# Minibinder mutations against a Chromatiaceae STAS-domain protein

A phenylalanine was the only aromatic residue at this site, on a mostly helical surface of small and aliphatic side chains with a few charged and polar ones. The target was a putative NTP-binding protein from Chromatiaceae containing a STAS domain, and the binder was a 69-residue minibinder. All structures were predicted, and every binding outcome came from computed assessment of those models, not from measurement.

Target sequence: MAQLLELGDGRFRLEGELNLHTVANLARESRRLFPRRRDQATPEPALLELDLAGVTQARSAAVALMLDWLARANSRGSQLRIINWPESMVRIAKFSNLAELLEFPKSPGETGPAGA

Starting binder: DEFSEEDKKMKEKAKKMGKKKLKKMEKNPEASEERIEVFREALEDFEQVDFDELFFFMIKFLFFLLANN

Co-folded model of the target and the binder:
Amino acid sequence: MAQLLELGDGRFRLEGELNLHTVANLARESRRLFPRRRDQATPEPALLELDLAGVTQARSAAVALMLDWLARANSRGSQLRIINWPESMVRIAKFSNLAELLEFPKSPGETGPAGA
Amino acid sequence: DEFSEEDKKMKEKAKKMGKKKLKKMEKNPEASEERIEVFREALEDFEQVDFDELFFFMIKFLFFLLANN
């Protein structure tokens, strides 16, 4: 079972196991992240935040979904910030040359695009 | 929930390409074991994926992996 929770102010959280079946269901719920502009009661924030701290298991399907949602946010002129990546997804991104594309939040003491 | 014959053919083609690439990676002594494992896991999941919206995300992800190896 997996759920997409709306926390308000452009903030969301995923909870549960992210497998082939649950991710397919979440993909159908993408309009909650990316609603039609005329359907919004208030202007959509330029920054969307998605918290993965509640994810218990995740495989490659979860990474594929995150790539899709990041691309969708970008196409709308929004920035989707994903935090608290599970280790399983970090591993997949690292060894798939996706670490820079998925870009993890940097500590306040880090600067510059060079990474390290 | 029925998908086109084109979608079924695309899945079979991608599976064949993935299996061939995995064998090539496994024979390469400089290939990272972790990269091989990640690719193998993605291919296993892709073989199990249903024909739904996730299929299109999974096949795009598989082609990305193919291009990076």

The binder's second helix lay against target Arg59, Ser60, Ile92 and Phe95. A loop passed target Leu20, and the third helix ran from target Val23 across Ala64 to Leu98. Each variant was made from, and compared with, the best design so far, called the baseline. All mutations were in the binder.

## 1. Glu37Phe/Leu54Phe

Predicted binding was weaker with Glu37Phe/Leu54Phe. Glu37, in the second helix, had only grazed target Arg91, and its replacement found no stable partner. In the third helix, Phe54 kept leucine's contacts with target Leu20, Val23 and Ala61 but exchanged Ala24 for Ala27. The ring may have fitted this aliphatic patch less well, though either mutation could have been responsible.

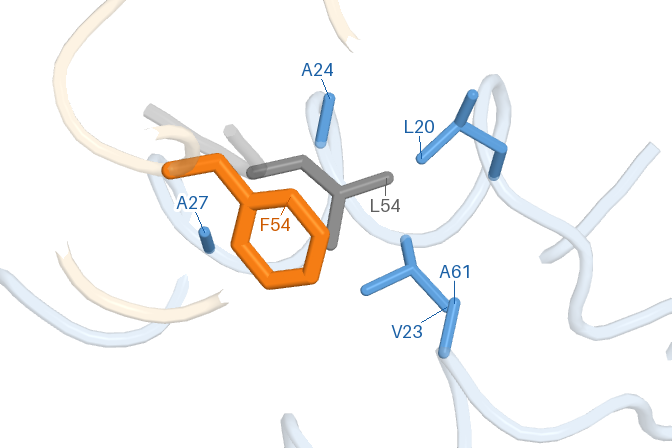
Leu54Phe beside target Leu20, Val23, Ala24, Ala27 and Ala61, with the old side chain gray, the new one orange and target residues blue. In every panel, a dashed line is a polar contact in that particular model; the text counts only contacts that most of the models share.

## 2. Asp45Phe/Asp50Asn

Asp45Phe/Asp50Asn was predicted to bind much more weakly. Asp45, in the second helix, had formed a salt bridge with target Arg59 and a hydrogen bond to Ser60, while Asp50 in the loop had no lasting contact. The variant could not be placed reliably on the target. Phenylalanine can make neither polar interaction, which made position 45 the likelier cause.

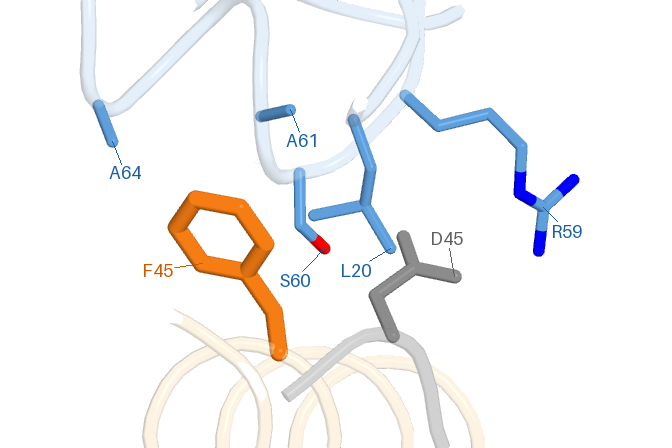
Asp45Phe with target Leu20, Arg59, Ser60, Ala61 and Ala64.

## 3. Asp45Glu/Leu54Phe

The Asp45Glu/Leu54Phe pair weakened predicted binding, and its modelled position was uncertain. Glutamate kept the charge but added a methylene, possibly spoiling the reach to target Arg59 and Ser60. Phe54 again replaced a leucine nestled against the target's Leu20 patch, so the loss could not be assigned to the longer acid alone.

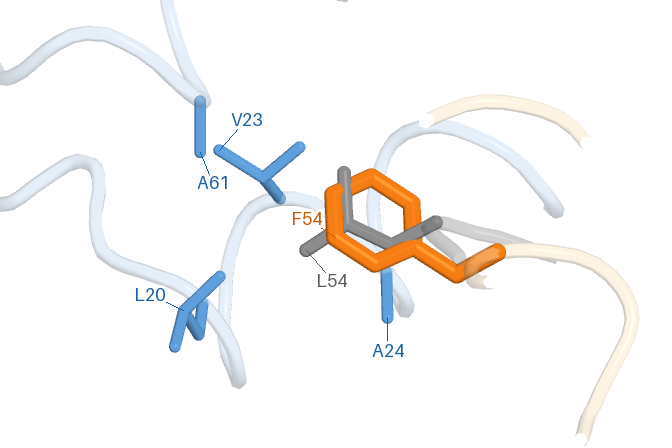
Leu54Phe with target Leu20, Val23, Ala24 and Ala61.

## 4. Val49Ala

On its own, Val49Ala gave weaker predicted binding. Val49 had rested against target Leu20 from the binder's loop, and with alanine no dependable arrangement of the complex emerged. Removing the valine's methyl groups probably took away hydrophobic contact that helped seat the loop.

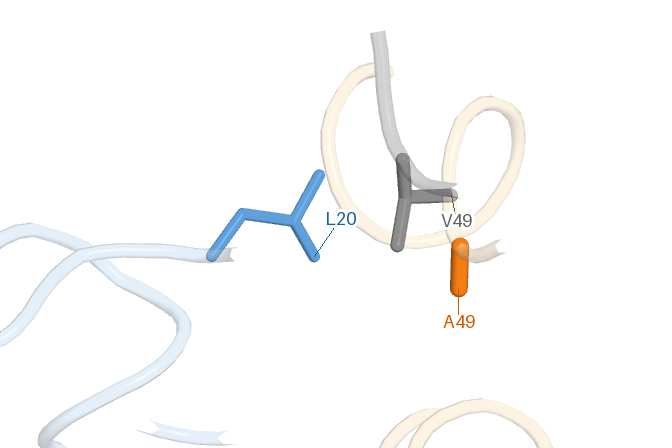
Val49Ala next to target Leu20.

## 5. Asp52Phe/Lys60Arg

Predicted binding fell sharply with Asp52Phe/Lys60Arg. Loop residue Asp52 had brushed target Ala24, and Lys60 in the third helix had only just reached target Asp68. The variant's placement was unreliable, and those faint contacts did not explain so large a loss. The starting design remained the baseline.

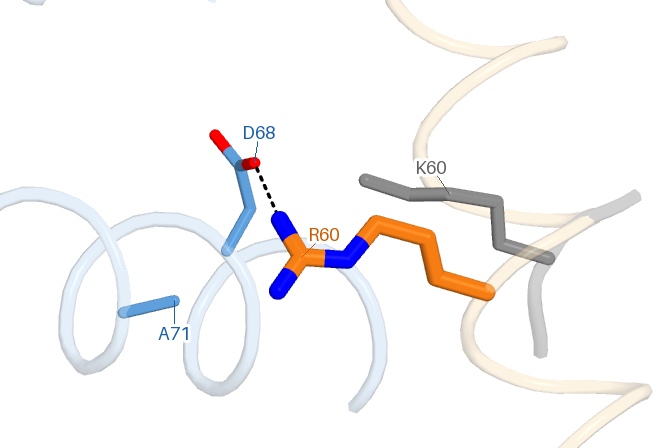
Lys60Arg with target Asp68 and Ala71.

## 6. Phe57Ile

Phe57Ile was predicted to bind far more tightly. In the third helix, Phe57 had lain against target Ala27, Leu65 and Asp68. Isoleucine kept Leu65 and Asp68 and met Ala64 in place of Ala27. A compact, branched hydrophobic group probably fitted this surface better than a broad ring.

The gain came even though binder Arg35 lost its hydrogen bond to target Asn97 and binder Leu54 left target Ala61. This variant became the baseline.

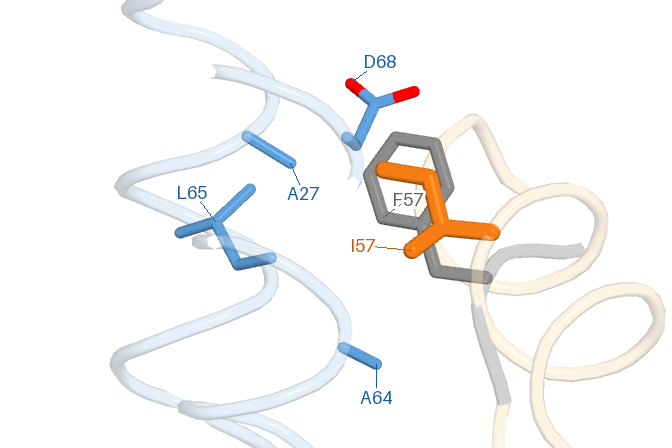
Phe57Ile among target Ala27, Ala64, Leu65 and Asp68.

## 7. Gln48Lys/Lys60Arg

Gln48Lys/Lys60Arg left predicted binding essentially unchanged. Position 48, in the second helix, skimmed target Leu20 with either side chain. Arg60 turned a marginal contact with target Asp68 into a salt bridge, and binder Arg35 regained its hydrogen bond to target Asn97. These polar contacts may have done little more than replace interactions with water. Neither mutation was kept.

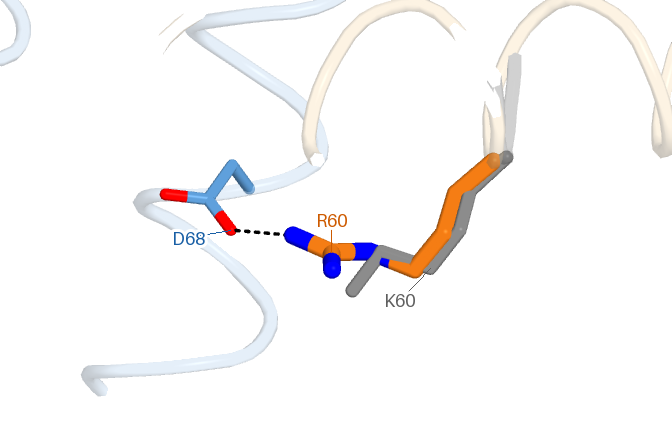
Lys60Arg beside target Asp68.

## 8. Phe51Asp

Predicted binding was about the same with Phe51Asp. Phe51 in the loop had no consistent target contact, whereas aspartate lay against target Ala24 and paired with Arg28. The binder's Arg35 hydrogen bond also returned. However, binder Glu41 lost the salt bridge it made with target Arg59 in the baseline, and binder Leu54 left target Val23. Gains and losses may have cancelled, and the baseline stood.

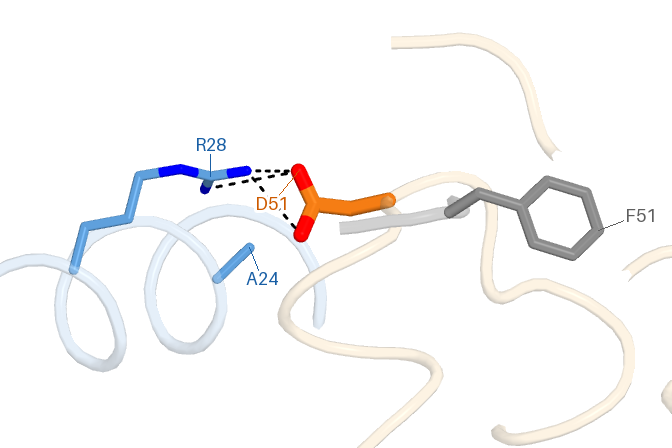
Phe51Asp with target Ala24 and Arg28.

## 9. Lys11Phe/Asp50Arg

Lys11Phe/Asp50Arg made predicted binding much weaker. Position 11, in the first helix, had no persistent target contact before or after, and Arg50 in the loop only grazed target His21.

The larger changes lay elsewhere. Binder Glu41 switched from target Arg59 to Arg91, and binder Phe64 came off target Leu98. Binder Val38 and Glu53 gained contacts with target Arg91 and Arg28, respectively. Reversing a loop charge near the target's arginines may have shifted the binder, but an effect of Phe11 on the fold was also possible.

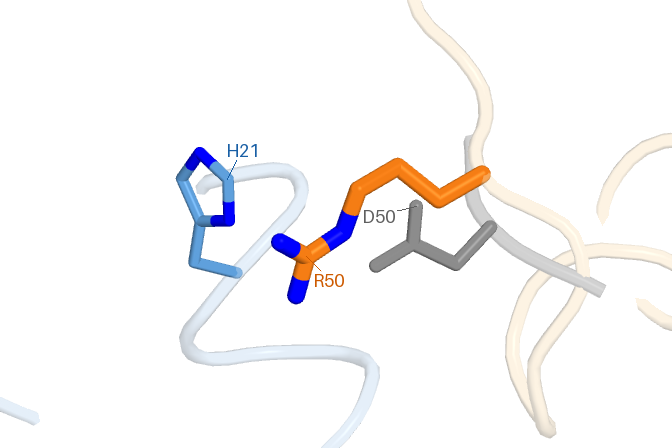
Asp50Arg near target His21.

## 10. Glu37Arg/Glu41Pro

Glu37Arg/Glu41Pro was predicted to bind more weakly. In the baseline these second-helix glutamates formed salt bridges, Glu37 with target Arg91 and Glu41 with target Arg59. Arg37 instead put a positive charge beside Arg91, Pro41 scarcely reached Arg59, and binder Asp45 lost its hydrogen bond to target Ser60. Repulsion, lost ion pairs and proline's tendency to distort helices could all have contributed.

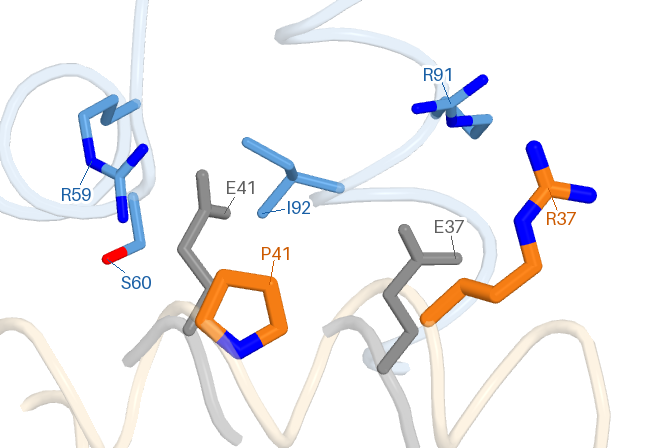
Glu37Arg and Glu41Pro with target Arg59, Ser60, Arg91 and Ile92.

## 11. Phe61Gly

A large drop in predicted binding followed Phe61Gly. From the third helix, Phe61 had filled the space between target Ser60, Val63, Ala64, Leu67 and Leu98. Glycine held none of these contacts, and binder Phe64 also lost target Leu98.

Binder Met58 reached target Leu20, binder Leu65 reached target Leu98, and binder Asn69 hydrogen-bonded to the target's Ser96 backbone. These additions apparently could not offset an empty hydrophobic pocket and a more flexible helix.

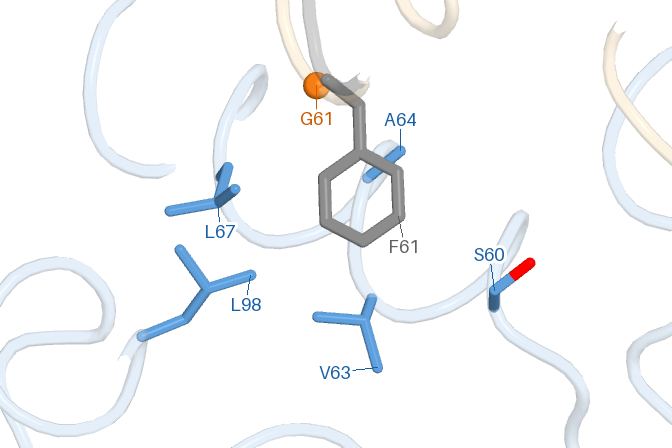
Phe61Gly with target Ser60, Val63, Ala64, Leu67 and Leu98.

## 12. Val49Leu/Leu65Ser

With Val49Leu/Leu65Ser, predicted binding was far weaker. Leu49 preserved the loop's contact with target Leu20. Late in the third helix, serine gave up leucine's packing against target Ser96 and made only a backbone-to-backbone hydrogen bond with Asn97. Binder Phe64 again lost target Leu98. The contacts pointed to reduced hydrophobic cover around position 65, although Leu49 was not tested separately.

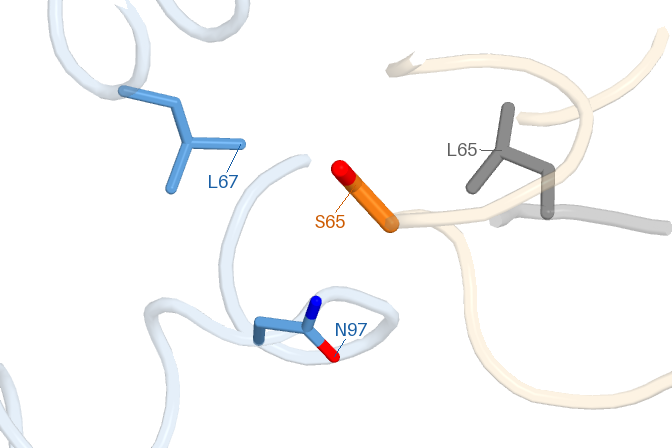
Leu65Ser with target Leu67 and Asn97, the old binder laid onto the new pose.

## 13. Leu65His

Leu65His weakened predicted binding. Histidine still lay against target Ser96 and added a hydrogen bond to it, while binder Asp45 lost its bond to target Ser60. As with serine, a polar residue seemed a poor substitute for leucine here, perhaps because the new bond did not repay the cost of shedding water.

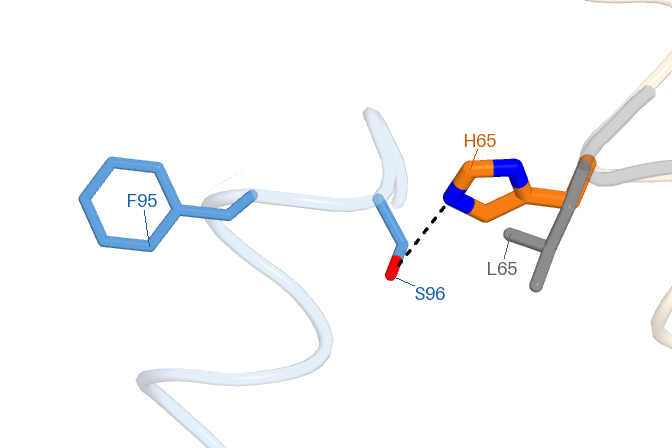
Leu65His beside target Phe95 and Ser96.

## 14. Ile57Thr

The Ile57Thr variant was predicted to bind more weakly. Threonine still touched target Ala64 and Asp68 but no longer reached target Leu65, and the returning hydrogen bond between binder Arg35 and target Asn97 did not compensate. Threonine is branched like isoleucine but shorter and polar. Together with the phenylalanine result, this suggested that position 57 needed a medium-sized hydrophobic group.

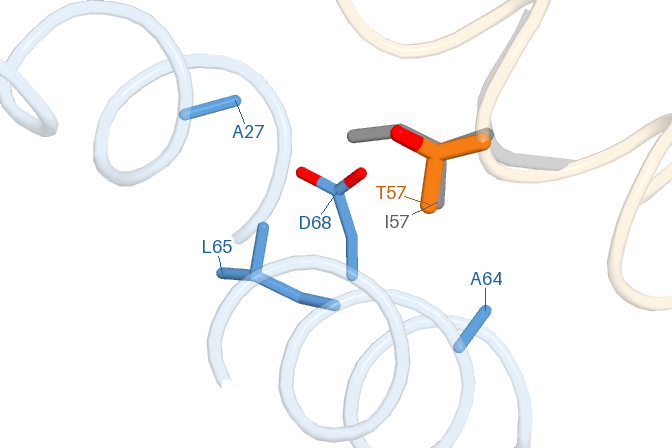
Ile57Thr among target Ala27, Ala64, Leu65 and Asp68.

## 15. Phe61Thr

Predicted binding was weaker for Phe61Thr. Threonine retained only target Ala64, losing Ser60, Val63, Leu67 and Leu98. Binder Met58, Leu65 and Asn69 picked up the same contacts as in the glycine variant, but this time Phe64 stayed on target Leu98. The milder loss than with glycine was consistent with a pocket that rewarded side-chain bulk.

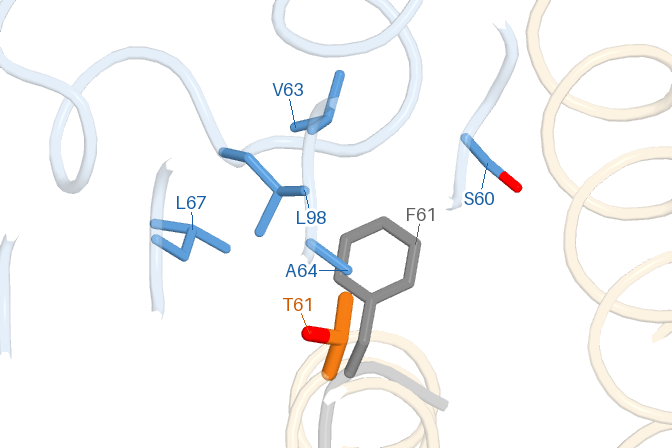
Phe61Thr with target Ser60, Val63, Ala64, Leu67 and Leu98.

## 16. Phe61Tyr/Asn68Gln

Predicted binding was stronger with Phe61Tyr/Asn68Gln. Tyrosine kept an aromatic ring against target Val63, Ala64, Leu67 and Leu98, though it no longer packed against Ser60. In the binder's tail, Asn68 had hardly reached target Asn97, whereas the longer glutamine lay against it and hydrogen-bonded to the Ser96 backbone. Binder Glu41 also gained a hydrogen bond to the target's Ser60 backbone.

Adding polar contacts while keeping the pocket filled plausibly explained the gain, but neither mutation was tested alone. Both joined Ile57 in the baseline.

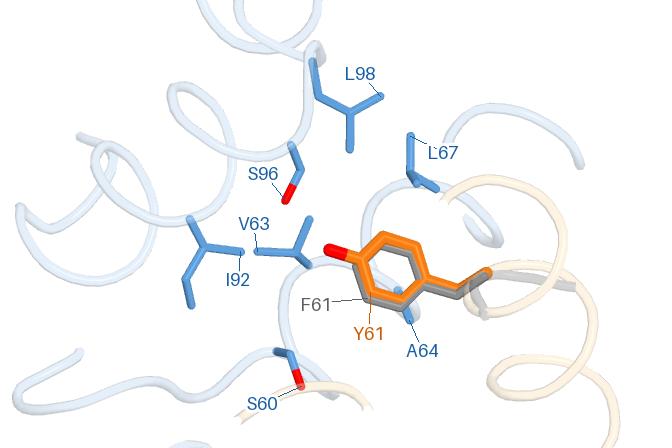
Phe61Tyr with target Ser60, Val63, Ala64, Leu67, Ile92, Ser96 and Leu98.

## 17. Phe51Asp/Lys60Arg

Phe51Asp/Lys60Arg made no appreciable difference to predicted binding. Asp51 again met target Ala24 and paired with Arg28, but binder Asp52 lost its own salt bridge to that arginine. Arg60 made no stable contact. Binder Glu53 gained target Ala27 and a salt bridge with Arg31, and binder Asp45 bonded to the target's Ser60 backbone, while binder Val49 left target Leu20. The loop seemed mainly to have traded contacts, and the pair was not adopted.

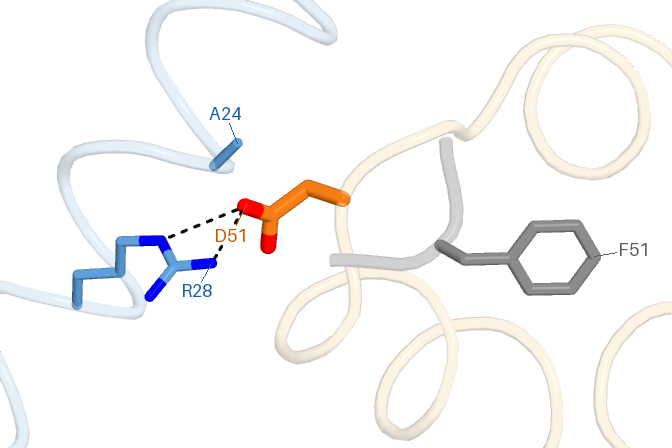
Phe51Asp with target Ala24 and Arg28, the old binder laid onto the new pose.

## 18. Lys60Arg

Alone, Lys60Arg left predicted binding about level with the baseline and was not kept. Arginine formed a salt bridge with target Asp68, which lysine had only brushed, again with no evident benefit. This made Asp52Phe the likelier source of the loss in variant 5, although that variant had a different baseline.

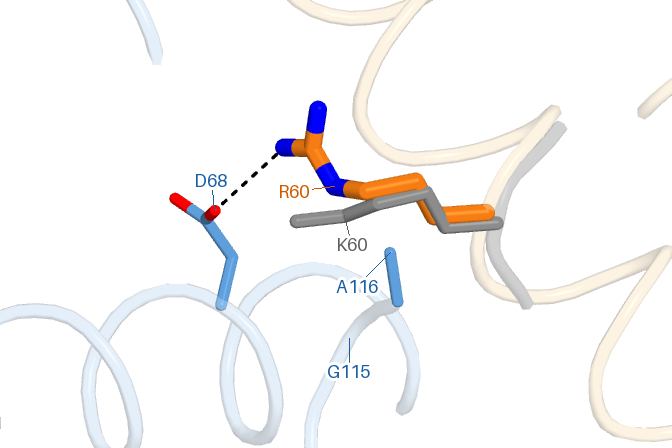
Lys60Arg with target Asp68, Gly115 and Ala116.

## Final design

The best design was variant 16, which carried Phe57Ile/Phe61Tyr/Asn68Gln relative to the start. It was predicted to bind far more tightly than the starting binder, and its interface was modelled with confidence.

Final binder: DEFSEEDKKMKEKAKKMGKKKLKKMEKNPEASEERIEVFREALEDFEQVDFDELFFIMIKYLFFLLAQN

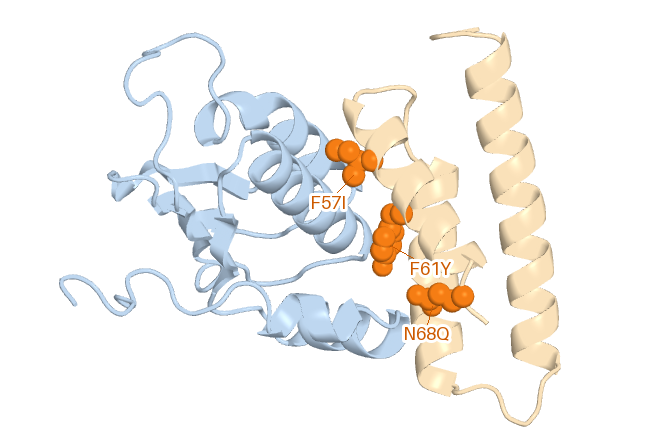
The final complex, with the target pale blue, the binder pale orange and side chains that differ from the start as orange spheres.

## What the target wanted from a binder

The predictions favored a hydrophobic third helix matched in size to the target's surface. Binder position 61 needed a large aromatic side chain against target Val63, Ala64, Leu67 and Leu98, and position 57 did best with isoleucine against target Ala64, Leu65 and Asp68. The best model also kept binder Val49 on target Leu20, Leu54 on Val23 and Ala24, Phe64 on Leu98, and Val38 on Ile92 and Phe95.

Around this core, the models favored acids facing the target's arginines: binder Glu41, Glu44 and Asp45 at Arg59, Glu37 at Arg91, and Asp52 at Arg28. That support came from contacts and paired mutations. Binder Gln68 at the target's Ser96 backbone was favored in combination with Tyr61.

The changes to avoid were small residues at binder positions 49 and 61, a bulky ring or threonine at 57, and polar residues at 65. Less certainly, the same went for phenylalanine at 54 and for replacing the acids of the second helix and loop. Extra salt bridges from positions 51 and 60 brought no predicted gain.